# Fitting a minibinder to a CpXC domain

A leucine sits between a proline and a cysteine in a Cys-Pro-Leu-Cys loop of our target, a CpXC domain-containing protein from Bacteroidota. That loop, together with nearby loops and strands, forms the site for a 64-residue helical minibinder. All structures and binding outcomes here are computed predictions, and none has been measured.

Target sequence: MNDFLCPKCKGHLRAGDNIIFKVKNSEKQSALMLLNPQIGNYSSVKHPSFEIKEGEFVEFFCPLCNASLKSDIHKNLALVLMKDEEEKSFAVYFSQIAGEHSTYETDGDAVHATGEDAGRYTYFKVGEKFKKYF

Starting binder: NVRARLEELIREARENGRMDRDLLNFFYRFYEINKGREDAREVFEEFAEPMLQIFEVLIERMRQ

A model of the two together, with the target as the first chain:
Amino acid sequence: MNDFLCPKCKGHLRAGDNIIFKVKNSEKQSALMLLNPQIGNYSSVKHPSFEIKEGEFVEFFCPLCNASLKSDIHKNLALVLMKDEEEKSFAVYFSQIAGEHSTYETDGDAVHATGEDAGRYTYFKVGEKFKKYF
Amino acid sequence: NVRARLEELIREARENGRMDRDLLNFFYRFYEINKGREDAREVFEEFAEPMLQIFEVLIERMRQ
Repeated sequence: MNDFLCPKCKGHLRAGDNIIFKVKNSEKQSALMLLNPQIGNYSSVKHPSFEIKEGEFVEFFCPLCNASLKSDIHKNLALVLMKDEEEKSFAVYFSQIAGEHSTYETDGDAVHATGEDAGRYTYFKVGEKFKKYF
Repeated sequence: NVRARLEELIREARENGRMDRDLLNFFYRFYEINKGREDAREVFEEFAEPMLQIFEVLIERMRQ
């Protein structure tokens, strides 16, 4: 099973079958939110009192050190680090727009795009940025 | 004592069938990263309610 790490503190974000994030909605309310560690599975778990509307920009933060996970390649994309079962390292970018299904994983050489909205964030240079995370 | 408060919340979750070992381990990772902060007490107190909320959600889903 893949594990996920904060780019800043390198803390492990997976708890069992869930990735834990701290999130803020557009009204600046904060909560923890669970995402599925399987790339391309966009199911999520949150408390019913925390509201997210489709199309809303949801800010993602490391729940451990509170660092912003906003990527440096696009304002709508968050960044996390990933290690697969063979300990191979990847950078994973995903949309912070609620309901938008786009995920981009790269090992520094190639980018694999997943999700029905993957065409929305087209060409970007991830190779140079990959080296500074690893 | 913030550590004692957090362990009390975890004990209550365990006694009520709300314990998840993976979430407990995550909680201790949170503690280790933040325990040396000057504002650690406020950070832990702010974190407790969101964490309990997620425990409740996961426990309810396990009952389905």

The leucine is target Leu64, and the binder's second helix surrounds it with Phe26, Phe30, Ile33 and Asn34. The third helix lies across target Leu32 and Leu34 and reaches target Val45 and His47. Each variant is made from the best design so far, called the reference, and compared with it. All mutations are in the binder.

## Asp22His

Asp22His basically leaves predicted binding as it was. On helix 2, the aspartate rests against target Ala15 and Gly16, and histidine does the same, which suggests that the negative charge is dispensable. Asp22 stays.

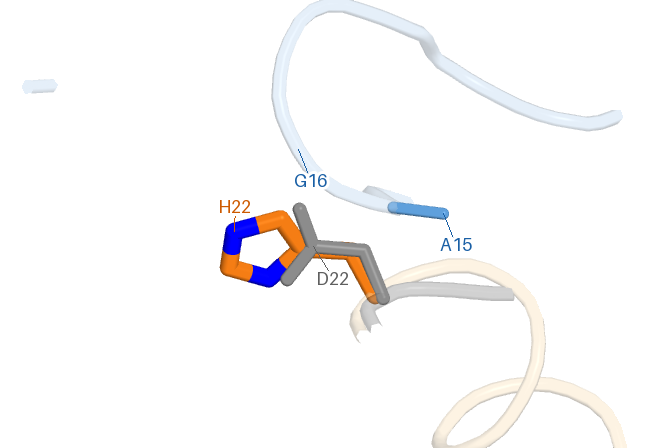
Asp22His beside target Ala15 and Gly16, with the old side chain in gray, the new one in orange and target residues in blue. The close-ups each come from a single predicted structure, whose polar contacts are dashed; some don't hold up in repeat predictions, and the text doesn't count them.

## Asp22Pro

Asp22Pro against the reference is a tie in predicted binding. Proline also lies against target Ala15 and Gly16. It often disrupts helices, but may be tolerated this early in helix 2. The reference is unchanged.

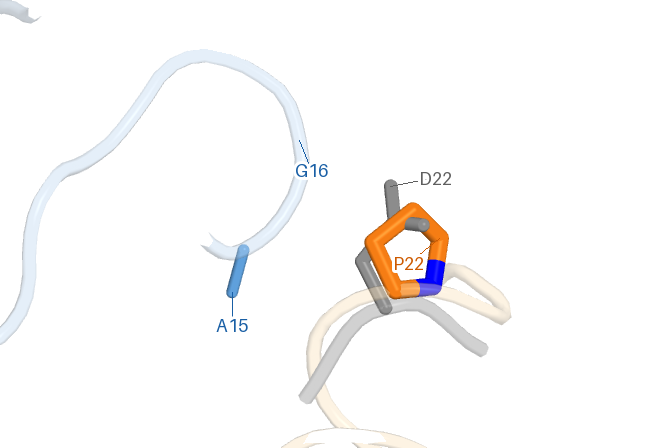
Asp22Pro next to target Ala15 and Gly16.

## Asn34Val and Phe47Asn

With Asn34Val and Phe47Asn together, modelled binding seems weaker than for the reference. On helix 2, Asn34 hydrogen-bonds to the backbone of target Leu64, which valine's side chain cannot do. On helix 3, position 47 trades packing against target Leu32 for hydrogen bonds to target Asn66 and the Pro63 backbone.

Among other shifts, binder Glu46 picks up target Lys22 and Asn66, while binder Arg29 lets go of target His12. The new polar contacts apparently fail to cover the losses, though neither mutation can be blamed alone. Both are dropped.

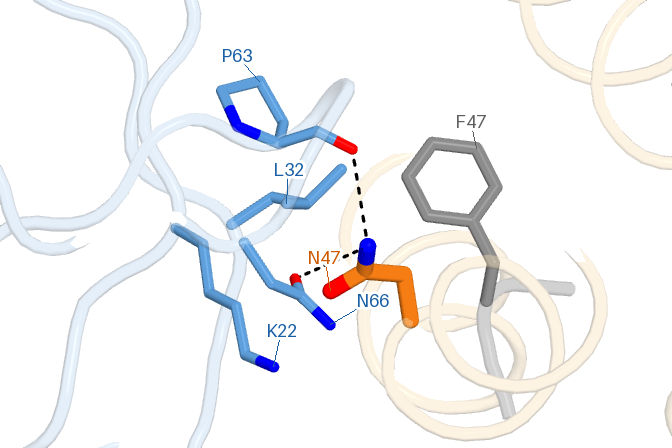
Phe47Asn with target Lys22, Leu32, Pro63 and Asn66.

## Pro50Gln

What Pro50Gln does is boost predicted binding. Proline touches only target Leu32. Glutamine keeps that contact, extends to target Ala31 and hydrogen-bonds to target Ser30. Elsewhere, binder Glu46 forms a salt bridge with target Lys22, and binder Phe26 meets target Ala15.

Glutamine plausibly suits this strand because its carbon stem can pack while its amide reaches the serine. Removing a proline from within helix 3 may help too. This variant becomes the reference.

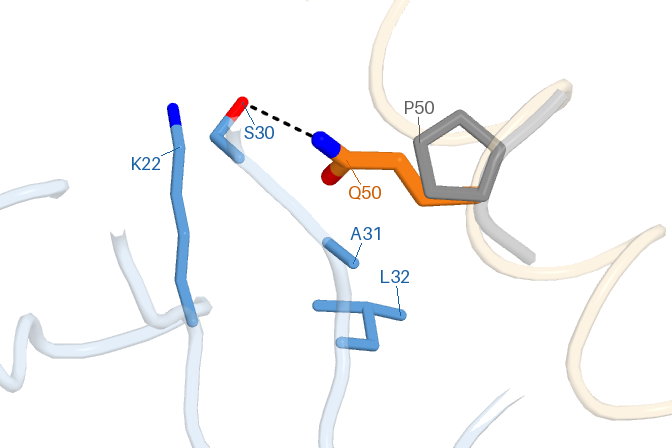
Pro50Gln with target Lys22, Ser30, Ala31 and Leu32.

## Arg61Leu

Arg61Leu versus the reference comes out even in computed binding. Near the end of helix 3, either side chain leans on target Val45, so the contact probably depends on hydrocarbon more than on charge. Arg61 is retained.

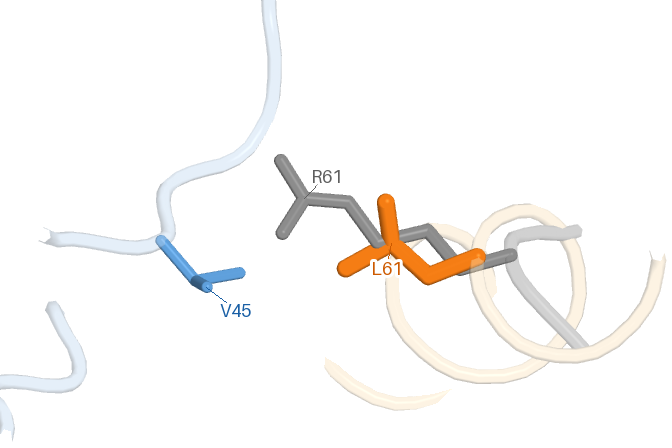
Arg61Leu beside target Val45.

## Asn34Met

Predicted binding for Asn34Met looks far weaker than for the reference. Methionine loses the hydrogen bond to the target Leu64 backbone and finds no lasting contact in return. Binder Arg29 also loses its packing against target His12 and its bonds to the backbone of target His12 and Arg14.

Both variants that replace Asn34 disturb Arg29, suggesting that the small amide helps hold helix 2 in position against the target's loops. Asn34 stays.

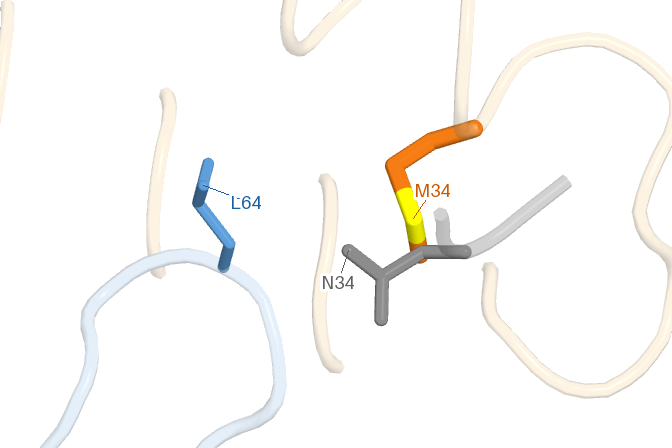
Asn34Met near target Leu64.

## Phe47Val

The effect of Phe47Val is to reduce predicted binding. In the reference, the phenylalanine only grazes target Leu32 and Pro63. The shorter valine makes no stable target contact, and binder Gln50 loses its hydrogen bond to target Ser30, although binder Ile54 gains contact with target Lys46. The ring's bulk may support its neighbours more than its light touch suggests. Phe47 is kept.

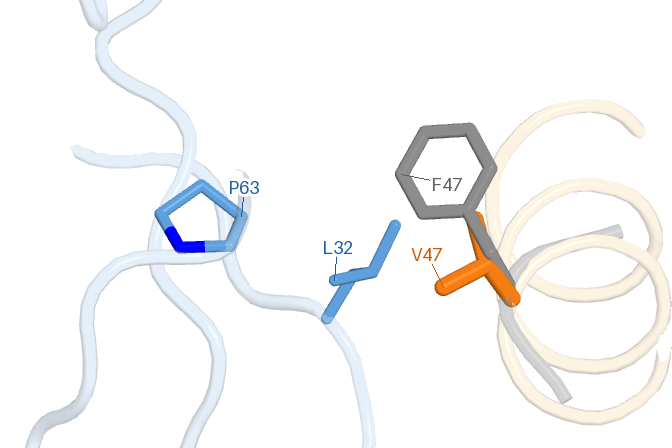
Phe47Val with target Leu32 and Pro63.

## Ile33Val

Between Ile33Val and the reference, predicted binding is a draw. Valine is one carbon smaller but still packs against target Leu64 and Cys65, so it seems large enough for this spot. Binder Phe47 and Met51 gain contacts with target Leu32 and Ile20, respectively, with no clear benefit. Ile33 remains.

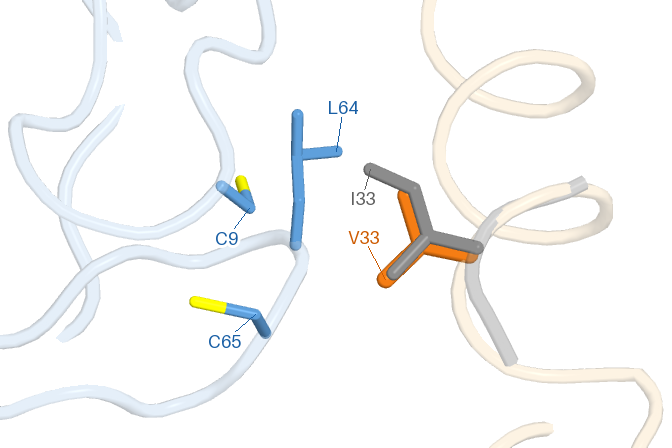
Ile33Val with target Cys9, Leu64 and Cys65.

## Gln50Thr

Computed binding strength for Gln50Thr seems lower than for the reference. Threonine preserves the packing against target Ala31 and Leu32 but loses the hydrogen bond to target Ser30. Its hydroxyl sits close to the binder's backbone and probably lacks the reach. Gln50 stays.

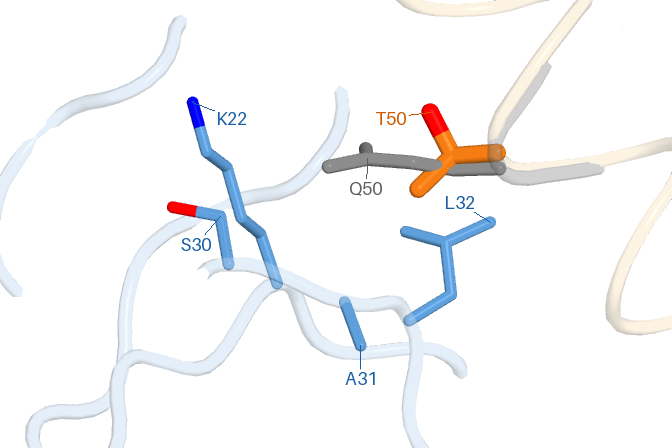
Gln50Thr with target Lys22, Ser30, Ala31 and Leu32.

## Asp22Pro with Gln50 in place

Made on the current reference, Asp22Pro again leaves predicted binding about where it was. Contact with target Ala15 and Gly16 persists. Binder Gln50 adds a hydrogen bond to the target Ser30 backbone, a reminder that an extra contact need not bring a gain. The mutation is not carried forward.

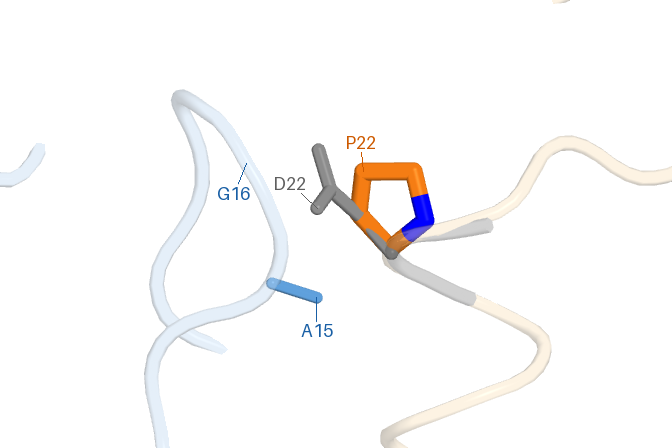
Asp22Pro alongside target Ala15 and Gly16.

## Phe26Tyr

Phe26Tyr versus the reference gives the advantage in predicted binding to the reference. Phe26 nestles among target Leu13, Ala15, Ile20, Pro63 and Leu64, and tyrosine keeps all of these except Pro63. Its added hydroxyl is likely a poor match for such nonpolar surroundings, where it needs room and may shed water without finding a partner. Phe26 is retained.

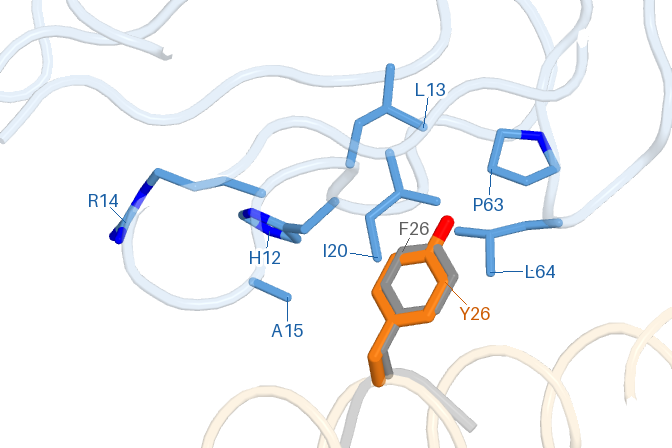
Phe26Tyr among target His12, Leu13, Arg14, Ala15, Ile20, Pro63 and Leu64.

## Gln50Leu

Modelled binding for Gln50Leu appears weaker than for the reference. Leucine touches target Ser30, Ala31 and Leu32, but its side chain cannot hydrogen-bond. Contact with target Val45 also passes from binder Val57 to Ile54. Proline, threonine and leucine all lack the Ser30 bond and all trail glutamine, which points to the value of a long side chain with a polar tip. Gln50 remains.

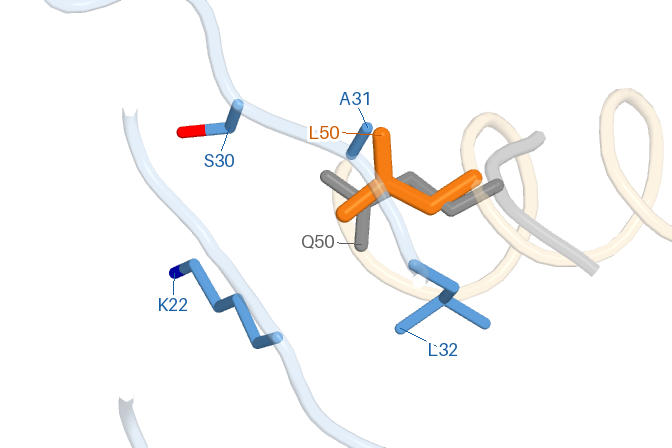
Gln50Leu with target Lys22, Ser30, Ala31 and Leu32.

## Val57Asn

What Val57Asn does, in short, is reduce expected binding. On helix 3, valine fits against target Val45 and His47, whereas asparagine holds on to neither. The two side chains are similar in size, so the loss of nonpolar surface is the likely cause. Val57 is kept.

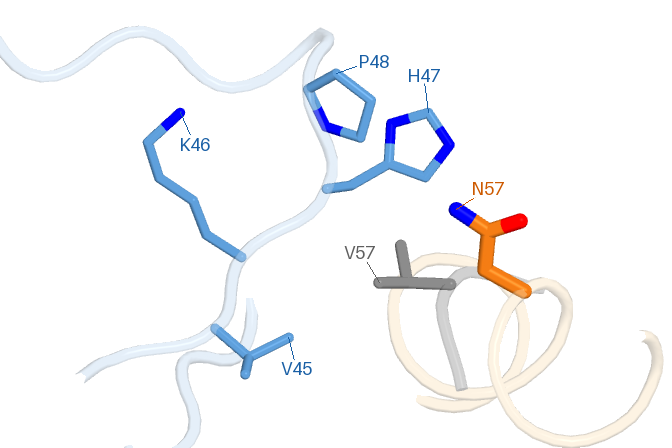
Val57Asn with target Val45, Lys46, His47 and Pro48.

## Asp20Phe

Set Asp20Phe against the reference, and the advantage in predicted binding goes to the variant. Neither side chain at this helix 2 position makes sustained contact with the target. Elsewhere, binder Phe47 settles against target Leu32 and Pro63, and binder Met51 meets target Ile20. Meanwhile, binder Glu46 loses its salt bridge to target Lys22, and binder Gln50 loses its bond to target Ser30 and its contact with Ala31.

These mixed changes do not explain the gain, though they show that a design can improve while losing the Ser30 bond. Phe20 joins Gln50 in the new reference.

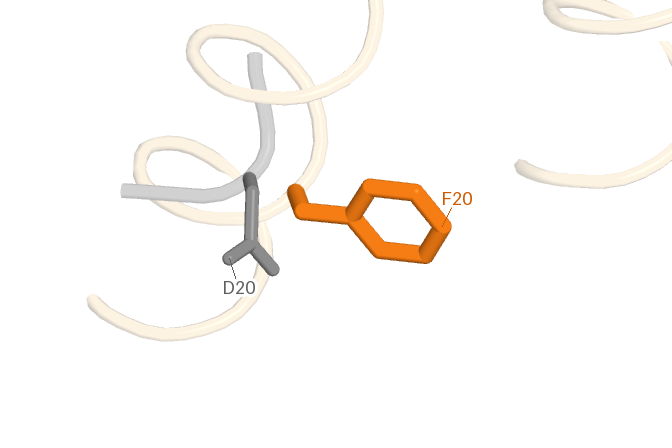
Asp20Phe, with no target residue close enough to be drawn.

## Asn1Met and Phe44Ile

With Asn1Met and Phe44Ile, predicted binding seems level with the reference. Position 1 is at the binder's N-terminus and position 44 is in helix 3, and neither engages the target steadily before or after. Binder Ile33 slips off target Cys65 at no evident cost. Neither mutation is kept.

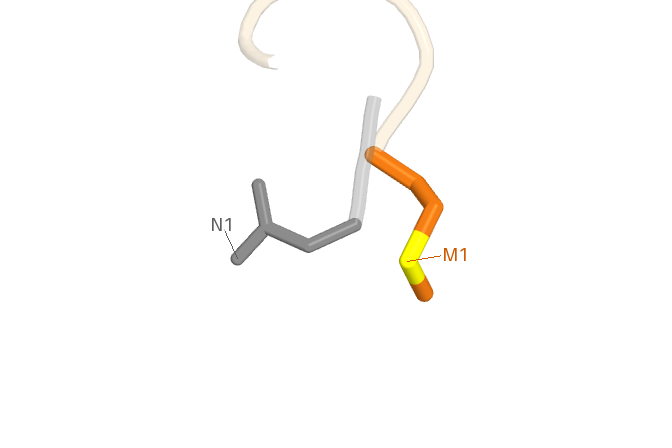
Asn1Met, with the old binder laid onto the new pose and no target residue near enough to draw.

## Leu9Met and Met19Glu

Together, Leu9Met and Met19Glu boost predicted binding. Position 9, in helix 1, has no lasting target contact with either side chain. Met19 has none either, but glutamate there hydrogen-bonds to target Asn18, whose amide is a natural partner for a carboxylate.

Binder Gln50 now bonds to both the side chain and backbone of target Ser30, and binder Arg29 reaches target Leu64. Binder Ile33, Met51 and Leu58 lose contact with target Cys65, Ile20 and Leu34, respectively. The Asn18 bond is a plausible contributor, but the two mutations are never tested apart. Both are carried forward.

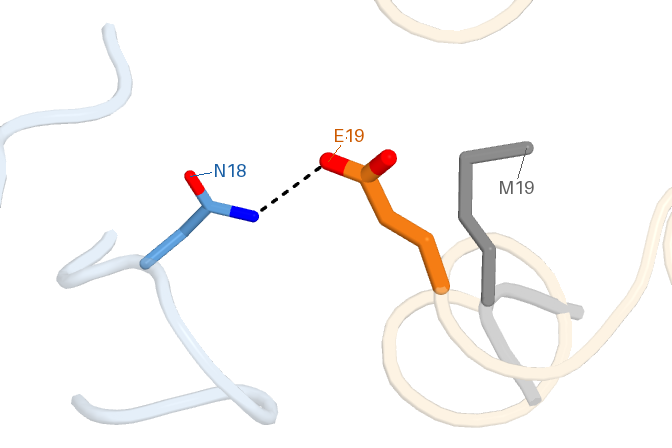
Met19Glu beside target Asn18.

## The final design

The best design overall carries Leu9Met, Met19Glu, Asp20Phe and Pro50Gln. It is predicted to bind far better than the starting binder, and its interface is modelled with confidence.

Final binder: NVRARLEEMIREARENGREFRDLLNFFYRFYEINKGREDAREVFEEFAEQMLQIFEVLIERMRQ

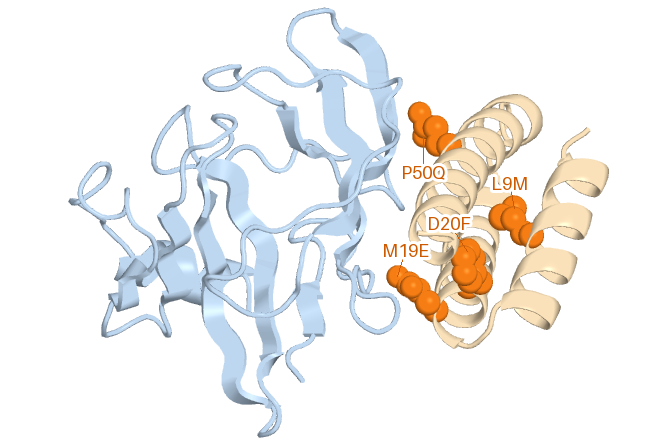
The whole final complex, with the target in pale blue, the binder in pale orange and side chains that differ from the start as orange spheres.

## What this target wants from a binder

Along helix 2, the predictions favor nonpolar packing around target Pro63 and Leu64, flanked by hydrogen bonds to the target's backbone. Binder position 26 prefers phenylalanine to tyrosine, Phe30 packs beside it, and position 33 accepts isoleucine or valine. Binder Asn34 looks especially worth preserving, along with the backbone bonds made by Arg29.

Along helix 3, they favor a bulky ring at position 47, glutamine's long polar reach at 50 toward target Ser30, and nonpolar valine at 57 against target Val45 and His47. Elsewhere in the binder, they favor Phe20, for unclear reasons, and the pairing of Met9 with a Glu19 that reaches target Asn18. Binder positions 22 and 61 tolerate the replacements tried.

The changes to avoid, by these predictions, are a hydrophobic replacement at 34, an added hydroxyl at 26, a small side chain at 47, a short or purely nonpolar one at 50, and a polar amide at 57.